# Fitting a nanobody to a bacterial carrier domain

A binder for this site must cover greasy side chains on the target's helices while accommodating the acidic and basic groups around them. Hydrophobic groups gain from burial, whereas charges resist it unless they find a partner. The target is a bacterial carrier domain-containing protein, possibly just one domain of it. Every structure and binding outcome here is a computed prediction, not a measurement.

Target sequence: MATELTPTEKIIRDFLLEEILYDKQLADLGPQDLLLENELMDSISIMQTVAFCEQIFEISIPEEELLPDHFENIRAISQLVERQLADKRASQ

Starting nanobody: EVQLVESGGGLVQAGGSLRLSCVASGIIIEVKHLAWYRQPPGNERDWVATIAAGRTFYADSVKGRFTVSRDNAKNTLYLQMNSLEPEDTATYYCWDWLRDIWGQGTLVTVSS

In silico complex, binder last:
Amino acid sequence: MATELTPTEKIIRDFLLEEILYDKQLADLGPQDLLLENELMDSISIMQTVAFCEQIFEISIPEEELLPDHFENIRAISQLVERQLADKRASQ
Amino acid sequence: EVQLVESGGGLVQAGGSLRLSCVASGIIIEVKHLAWYRQPPGNERDWVATIAAGRTFYADSVKGRFTVSRDNAKNTLYLQMNSLEPEDTATYYCWDWLRDIWGQGTLVTVSS
Repeated sequence: MATELTPTEKIIRDFLLEEILYDKQLADLGPQDLLLENELMDSISIMQTVAFCEQIFEISIPEEELLPDHFENIRAISQLVERQLADKRASQ
Repeated sequence: EVQLVESGGGLVQAGGSLRLSCVASGIIIEVKHLAWYRQPPGNERDWVATIAAGRTFYADSVKGRFTVSRDNAKNTLYLQMNSLEPEDTATYYCWDWLRDIWGQGTLVTVSS
């Protein structure tokens, strides 16, 4: 049974495949595929991904959230984004 | 208060096309934070498409067949659905993903 990506995960996956990892010849990325441990991303690509998420989801990701665990895979990045969205909704 | 009203649903034959509308109303209305979801009979709601920051994103199952567009002057989001199949039968919902507000839905039935 294939694991379905959430909408947030699909948006992030498409960004990574199209703009960060286009030279890796990857057909797809699963939500738990390791990004840091497999050396697919580095600190520059992490910050590019942060900028993308902040723009697309209209959130601000605090510096204290820029931890390796939060960028280890697409699911982790998505969980960080969703937490920031929930915080934004609660503060409005 | 923001309200979302979907319309344009109906009965259509497989291979046909249909355009859904989501009209946003209220004092602070922006159609740039909207998504389309659908709920097939007896199933959970499935994501269809999202508009965010002027970009559009689609579920794999609808890419190439469905197109989101908007008319800011009318505060309306559109979902153009082409090459419809019976599996597209569902109640289609509009969702403001920033404010977490849902519309009441419009039924699309695709007959074979």

Numbering runs sequentially along each chain rather than following an antibody scheme. Substitutions are always in the binder, and each design is built on the baseline, the best design so far. Both chains begin with a Phe57, so watch which is meant.

## The CDR loops on the helical face

Rank A52I with L98G against the baseline: which is predicted to bind more strongly?

Result: The baseline, by far. Binder Ala52 in CDR2 rests against target Ile56, and binder Leu98 in CDR3 against target Lys88. The variant has no reliable modelled pose. Isoleucine may crowd a close fit, while glycine removes packing and loosens the loop; either could be responsible.

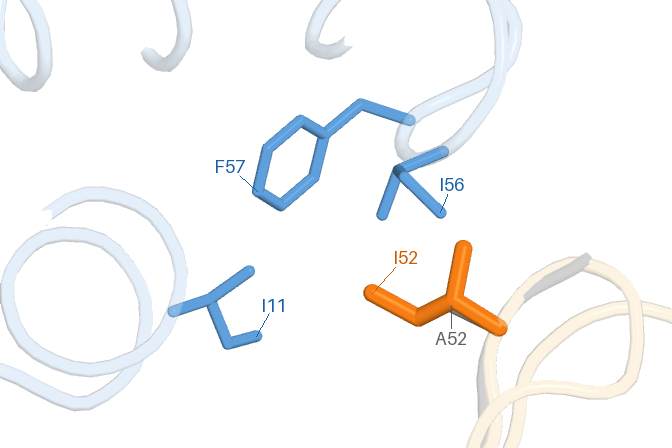
A52I overlaid on the earlier pose near target Ile11, Ile56 and Phe57, with the old side chain gray, the new one orange and target residues blue. The close-ups each come from a single predicted structure, whose polar contacts are dashed; the text follows the consensus of the predictions, so the two can differ.

How should the design with K32I, W97L and L98S rank in predicted binding?

Result: Above the baseline, which it replaces. Binder Leu97 keeps tryptophan's contact with target Phe57 and its backbone hydrogen bond to Arg89, and also reaches Leu85. Binder Ser98 trades packing for hydrogen bonds to target Glu58 and Lys88, while CDR1 position 32 still only grazes Glu58.

Binder His33 shifts from its earlier contacts with target Glu58 to pack on target Phe57, hydrogen bonding to the Ile56 backbone and, through its own backbone, to Glu58. Binder Ala53 loses touch with target Ile56. Leucine may seat CDR3 better, but no single substitution can take the credit.

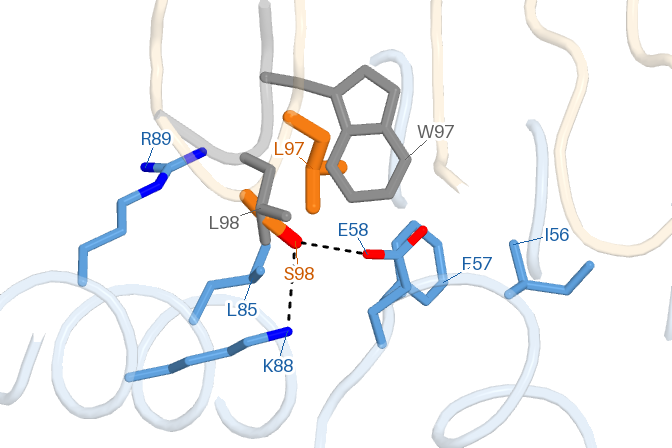
W97L and L98S beside target Phe57, Glu58, Leu85, Lys88 and Arg89.

Do H33L, A53L and F57I together strengthen predicted binding?

Result: No, it weakens sharply, and no dependable pose emerges. Leucine cannot make binder His33's side-chain hydrogen bond, and it adds bulk where Ala53 meets target Gln55. The binder also loses its Phe57 ring, which covers target Ile11, Phe52 and Ile56. Any of these could contribute.

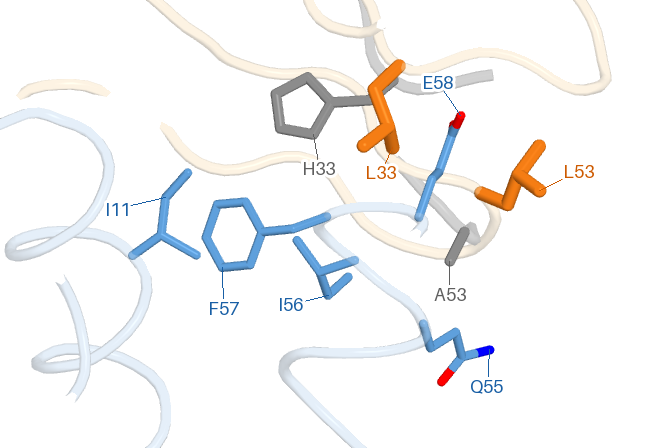
H33L and A53L overlaid on the earlier pose near target Gln55, Ile56, Phe57 and Glu58.

Rank R55D with R99Y against the baseline: which is the stronger predicted binder?

Result: The baseline is far ahead, and the variant cannot be placed with confidence. Binder Arg55 in CDR2 forms a salt bridge with target Glu19 and lies against Phe52 and Ile56; binder Arg99 has no consistent contact. Putting an acid opposite Glu19 is the likelier problem, though it is not tested alone.

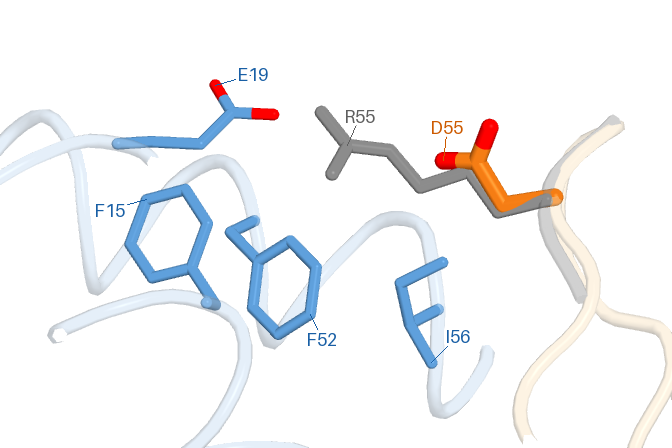
R55D overlaid on the earlier pose near target Phe15, Glu19, Phe52 and Ile56.

## CDR2 and CDR3 at the hydrophobic patches

Where should F57V rank in predicted binding?

Result: Far below the baseline, with no settled pose. This lone substitution shows that the binder's Phe57 matters. Valine is hydrophobic too, but probably too short to span target Ile11, Phe52 and Ile56.

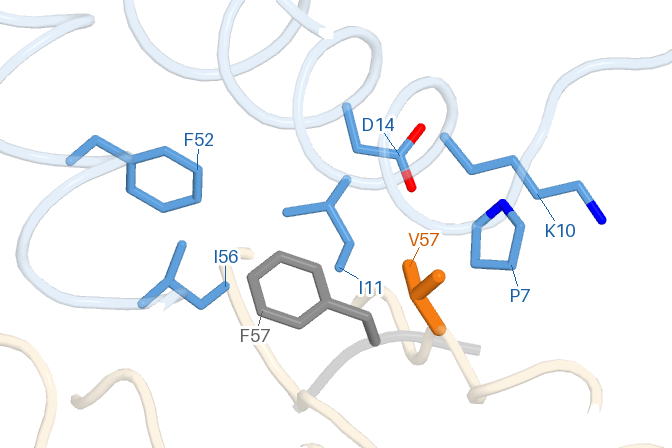
F57V with target Ile11, Phe52 and Ile56.

Does F57I with S98R bring stronger predicted binding?

Result: No, it is much weaker and the pose is uncertain. Isoleucine may, like valine, fail to replace the binder's flat ring. Arginine also displaces binder Ser98's hydrogen-bonding hydroxyl and brings positive charge near target Lys88 and Arg89, so the causes cannot be separated.

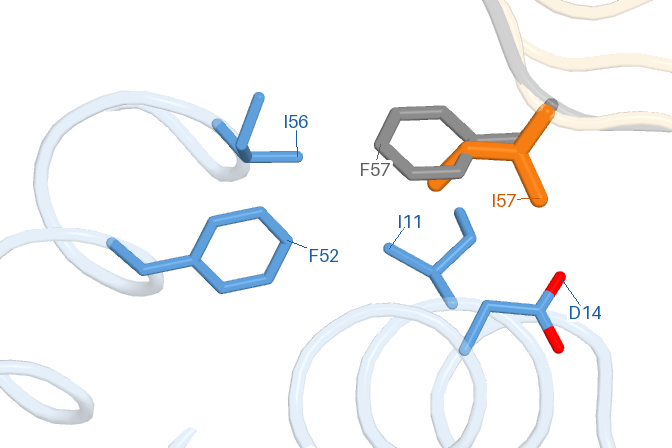
F57I overlaid on the earlier pose near target Ile11, Phe52 and Ile56.

Rank L97Y with S98L against the baseline: which is expected to bind more strongly?

Result: The baseline, by a wide margin; the variant finds no convincing pose. Tyrosine puts a rigid, polar-tipped ring where binder Leu97 meets target Phe57 and Leu85. Leucine at 98 gives up serine's bonds to target Glu58 and Lys88, although the starting design accommodates it, making tyrosine the likelier culprit.

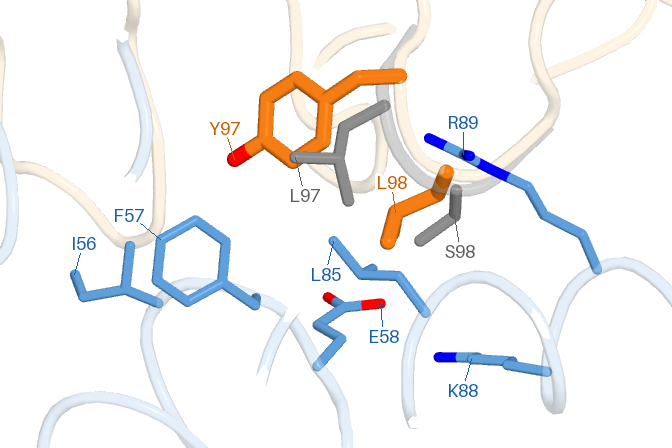
L97Y and S98L with target Phe57, Glu58, Leu85, Lys88 and Arg89.

How should the design with H33F, R55N and D100S rank in predicted binding?

Result: Far below the baseline, without a trustworthy pose. Phenylalanine lacks binder His33's hydrogen-bonding nitrogens, asparagine cannot form a salt bridge with target Glu19, and serine replaces an acidic CDR3 residue lying against target Arg89. Their individual costs are unknown.

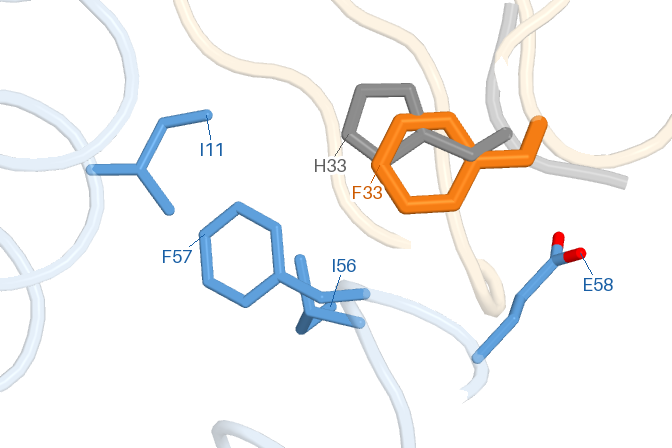
H33F overlaid on the earlier pose near target Ile56, Phe57 and Glu58.

## The CDR1 rim and the neighbouring loops

Does I32L strengthen predicted binding?

Result: Yes, and it becomes the baseline. Both isomers merely brush target Glu58, so the contacts do not explain the gain.

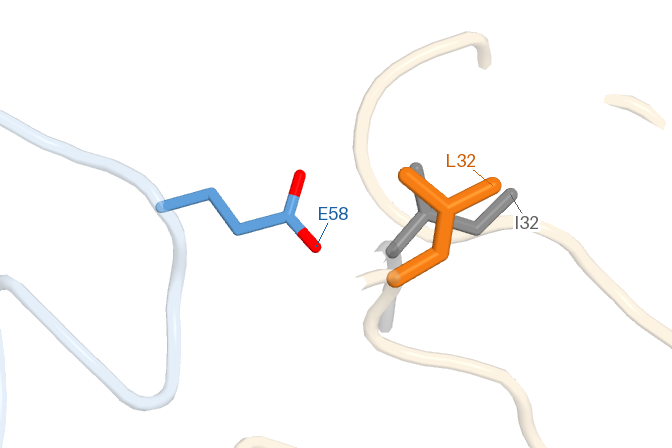
I32L beside target Glu58.

Rank T50K against the baseline: which is predicted to bind more strongly?

Result: The baseline, by far, with no credible pose for the variant. Binder Thr50 in CDR2 sits against target Ile11. A long, charged lysine probably finds neither room nor a partner on this nonpolar surface.

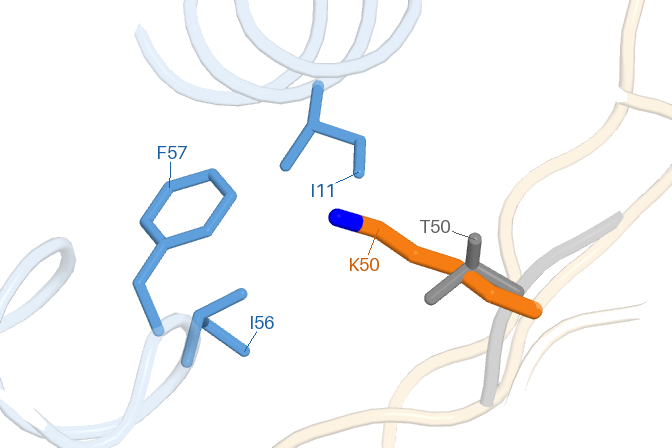
T50K overlaid on the earlier pose near target Ile11, Ile56 and Phe57.

Where should L32T with S98L rank in predicted binding?

Result: Above the baseline, and both substitutions carry forward. Binder Thr32 remains marginal to target Glu58. The restored Leu98 exchanges serine's hydrogen bonds for packing on target Lys88 and a backbone hydrogen bond to Arg89. Lysine's hydrocarbon stem can suit leucine, though Thr32 may share the credit.

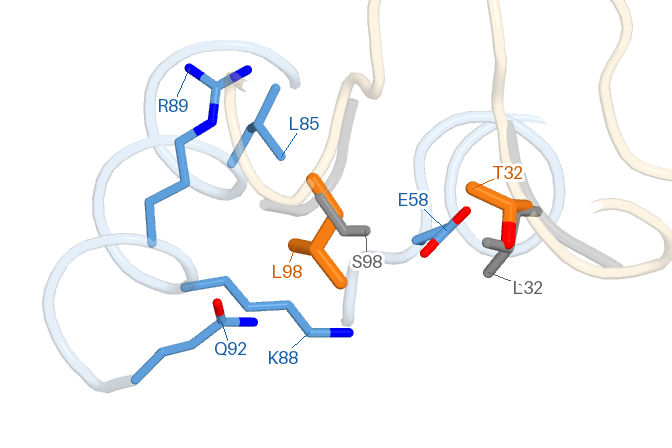
L32T and S98L with target Glu58, Lys88 and Arg89.

## The central contacts and their surroundings

Does L97T bring stronger predicted binding?

Result: No, it weakens greatly. Binder Thr97 keeps the backbone hydrogen bond to target Arg89 but no longer packs on target Phe57 or Leu85. Binder His33 also loses its backbone bond to target Glu58, and binder Asp100 its contact with Arg89. Leucine's nonpolar reach appears to support the surrounding interface.

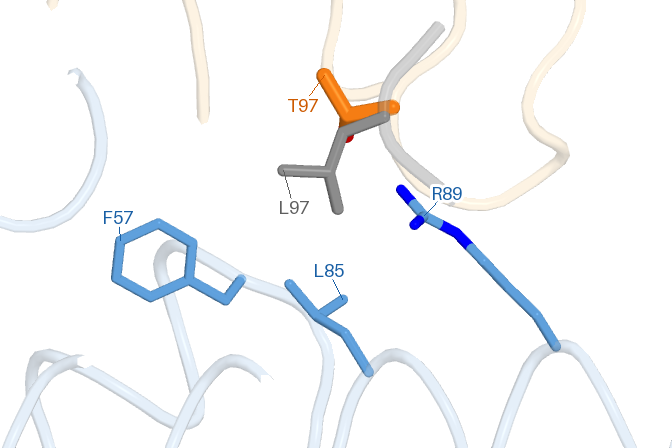
L97T with target Phe57, Leu85 and Arg89.

Rank T50S, A52I and R55S together against the baseline: which is the stronger predicted binder?

Result: The baseline leads by a long way, and the variant's placement is unresolved. These CDR2 substitutions trim the side chain on target Ile11, add bulk against Ile56 and remove the charge paired with Glu19. A52I again accompanies a loss, but again not alone.

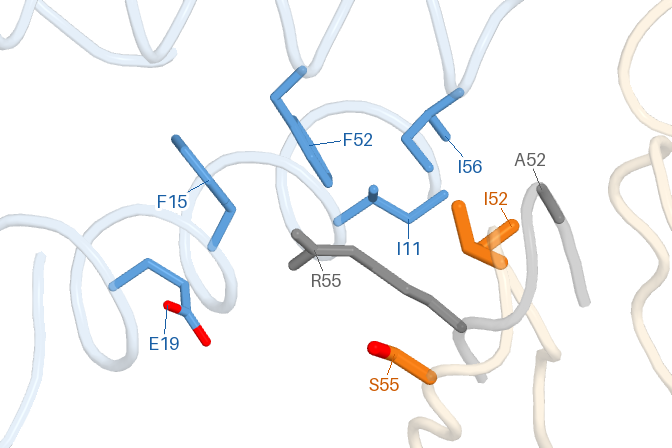
A52I and R55S with target Ile11, Glu19, Phe52 and Ile56.

How should L97Y rank in predicted binding?

Result: Far below the baseline, with no reliable pose. Tyrosine alone could therefore account for the earlier loss with S98L. Size is not the whole story, since the starting design accommodates tryptophan here. Tyrosine's shape or hydroxyl may suit target Phe57 and Leu85 poorly.

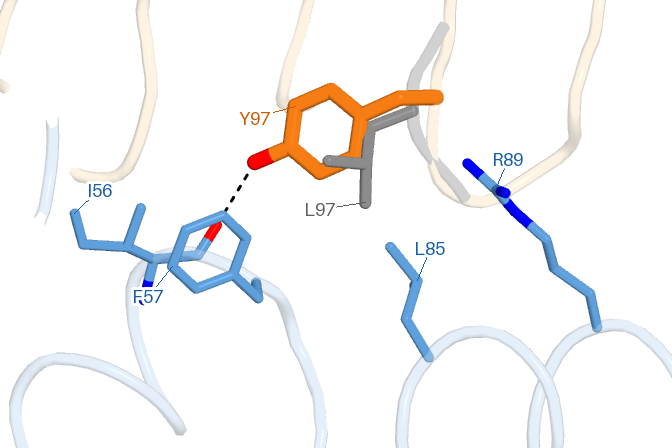
L97Y with target Ile56, Phe57, Leu85 and Arg89.

Do T32K, F57S and L98N together strengthen predicted binding?

Result: No, it falls steeply and the pose is undetermined. Lysine returns to the rim near target Glu58, asparagine replaces the leucine on target Lys88, and serine removes the binder's ring from Ile11, Phe52 and Ile56. Given F57V, losing that ring may be enough.

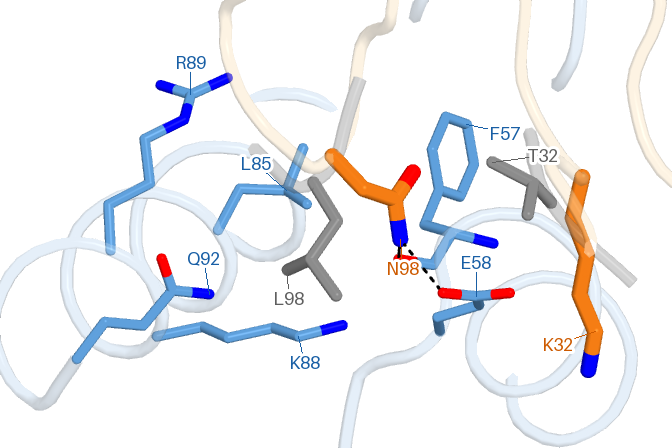
T32K and L98N with target Glu58, Lys88 and Arg89.

Rank H33Y, R55K and D100W together against the baseline: which is expected to bind more strongly?

Result: The baseline, by far; the variant has no well-defined pose. Tyrosine outgrows binder His33 beside target Phe57. Lysine keeps the charge facing target Glu19 but lacks arginine's flat guanidinium group, and tryptophan replaces the acid beside target Arg89. None is isolated.

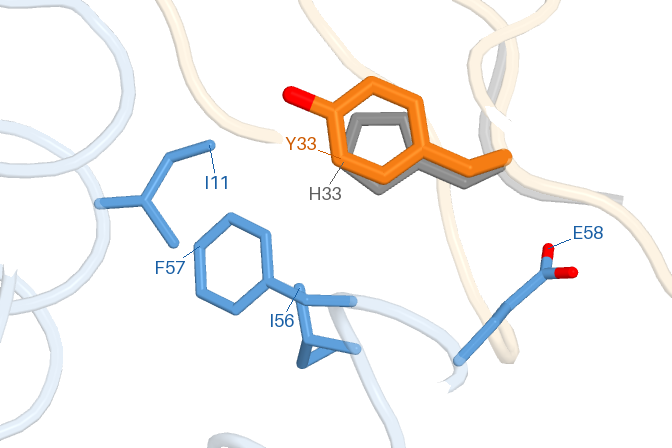
H33Y overlaid on the earlier pose near target Ile56, Phe57 and Glu58.

Where should the design with H33M, A53R and F57Y rank in predicted binding?

Result: Far below the baseline, again without a dependable pose. Methionine forfeits histidine's side-chain bond to the target backbone, arginine may crowd target Gln55, and tyrosine adds a hydroxyl near target Ile11, Phe52 and Ile56. Whether F57Y alone is tolerated remains open.

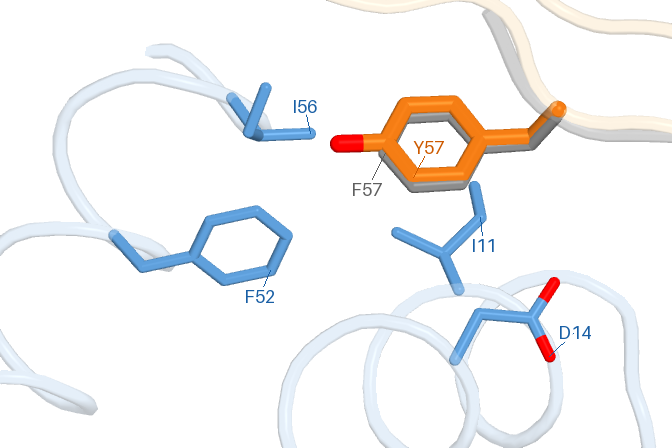
F57Y overlaid on the earlier pose near target Ile11, Asp14, Phe52 and Ile56.

Does V31H bring stronger predicted binding?

Result: Yes, and it becomes the baseline. This CDR1 position only skims target Glu58 with either side chain, leaving the gain unexplained by contacts.

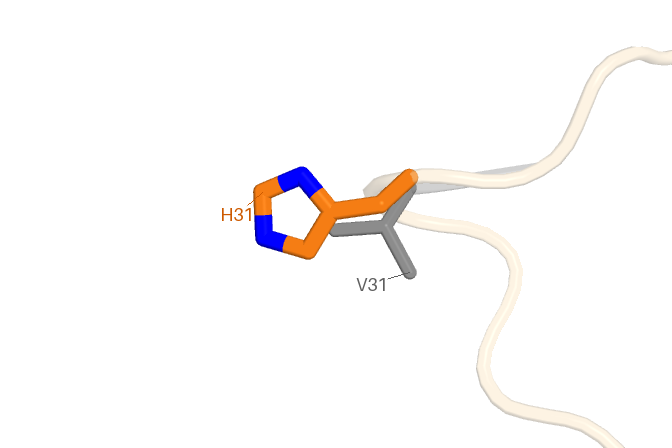
V31H, with no target residue close enough to be drawn.

## What this target wants from a binder

The best design carries V31H, K32T and W97L, with position 98 back at leucine. It is predicted to bind far better than the start, and its modelled interface is confident.

Best design: EVQLVESGGGLVQAGGSLRLSCVASGIIIEHTHLAWYRQPPGNERDWVATIAAGRTFYADSVKGRFTVSRDNAKNTLYLQMNSLEPEDTATYYCWDLLRDIWGQGTLVTVSS

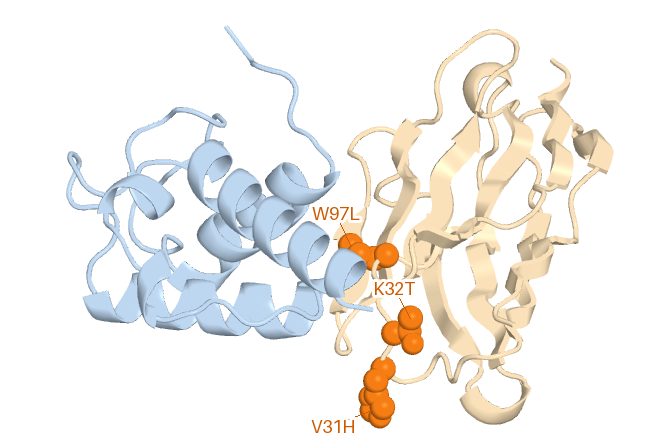
The whole final complex, with the target pale blue, the binder pale orange and side chains that differ from the start as orange spheres.

The predictions favor two hydrophobic anchors on the binder: Phe57 over target Ile11, Phe52 and Ile56, and Leu97 against target Phe57 and Leu85. Binder Thr50 lies beside the first, on target Ile11. Single substitutions argue against valine at 57, threonine or tyrosine at 97, and lysine at 50.

The favored designs also keep binder His33 bonded to the target backbone, Arg55 paired with target Glu19, small alanines at 52 and 53, and Asp100 beside target Arg89. These change only in combination, so their individual importance is less certain. Framework Trp47, on target Pro7 and Lys10, and Asp60, paired with target Arg13, contribute contacts but are untested.

Binder position 98 accepts leucine or serine against target Lys88, and rim positions 31 and 32 offer predicted gains despite minimal contact. Overall, the predictions favor varying that rim while avoiding extra bulk, unpaired charge or lost nonpolar coverage at the centre.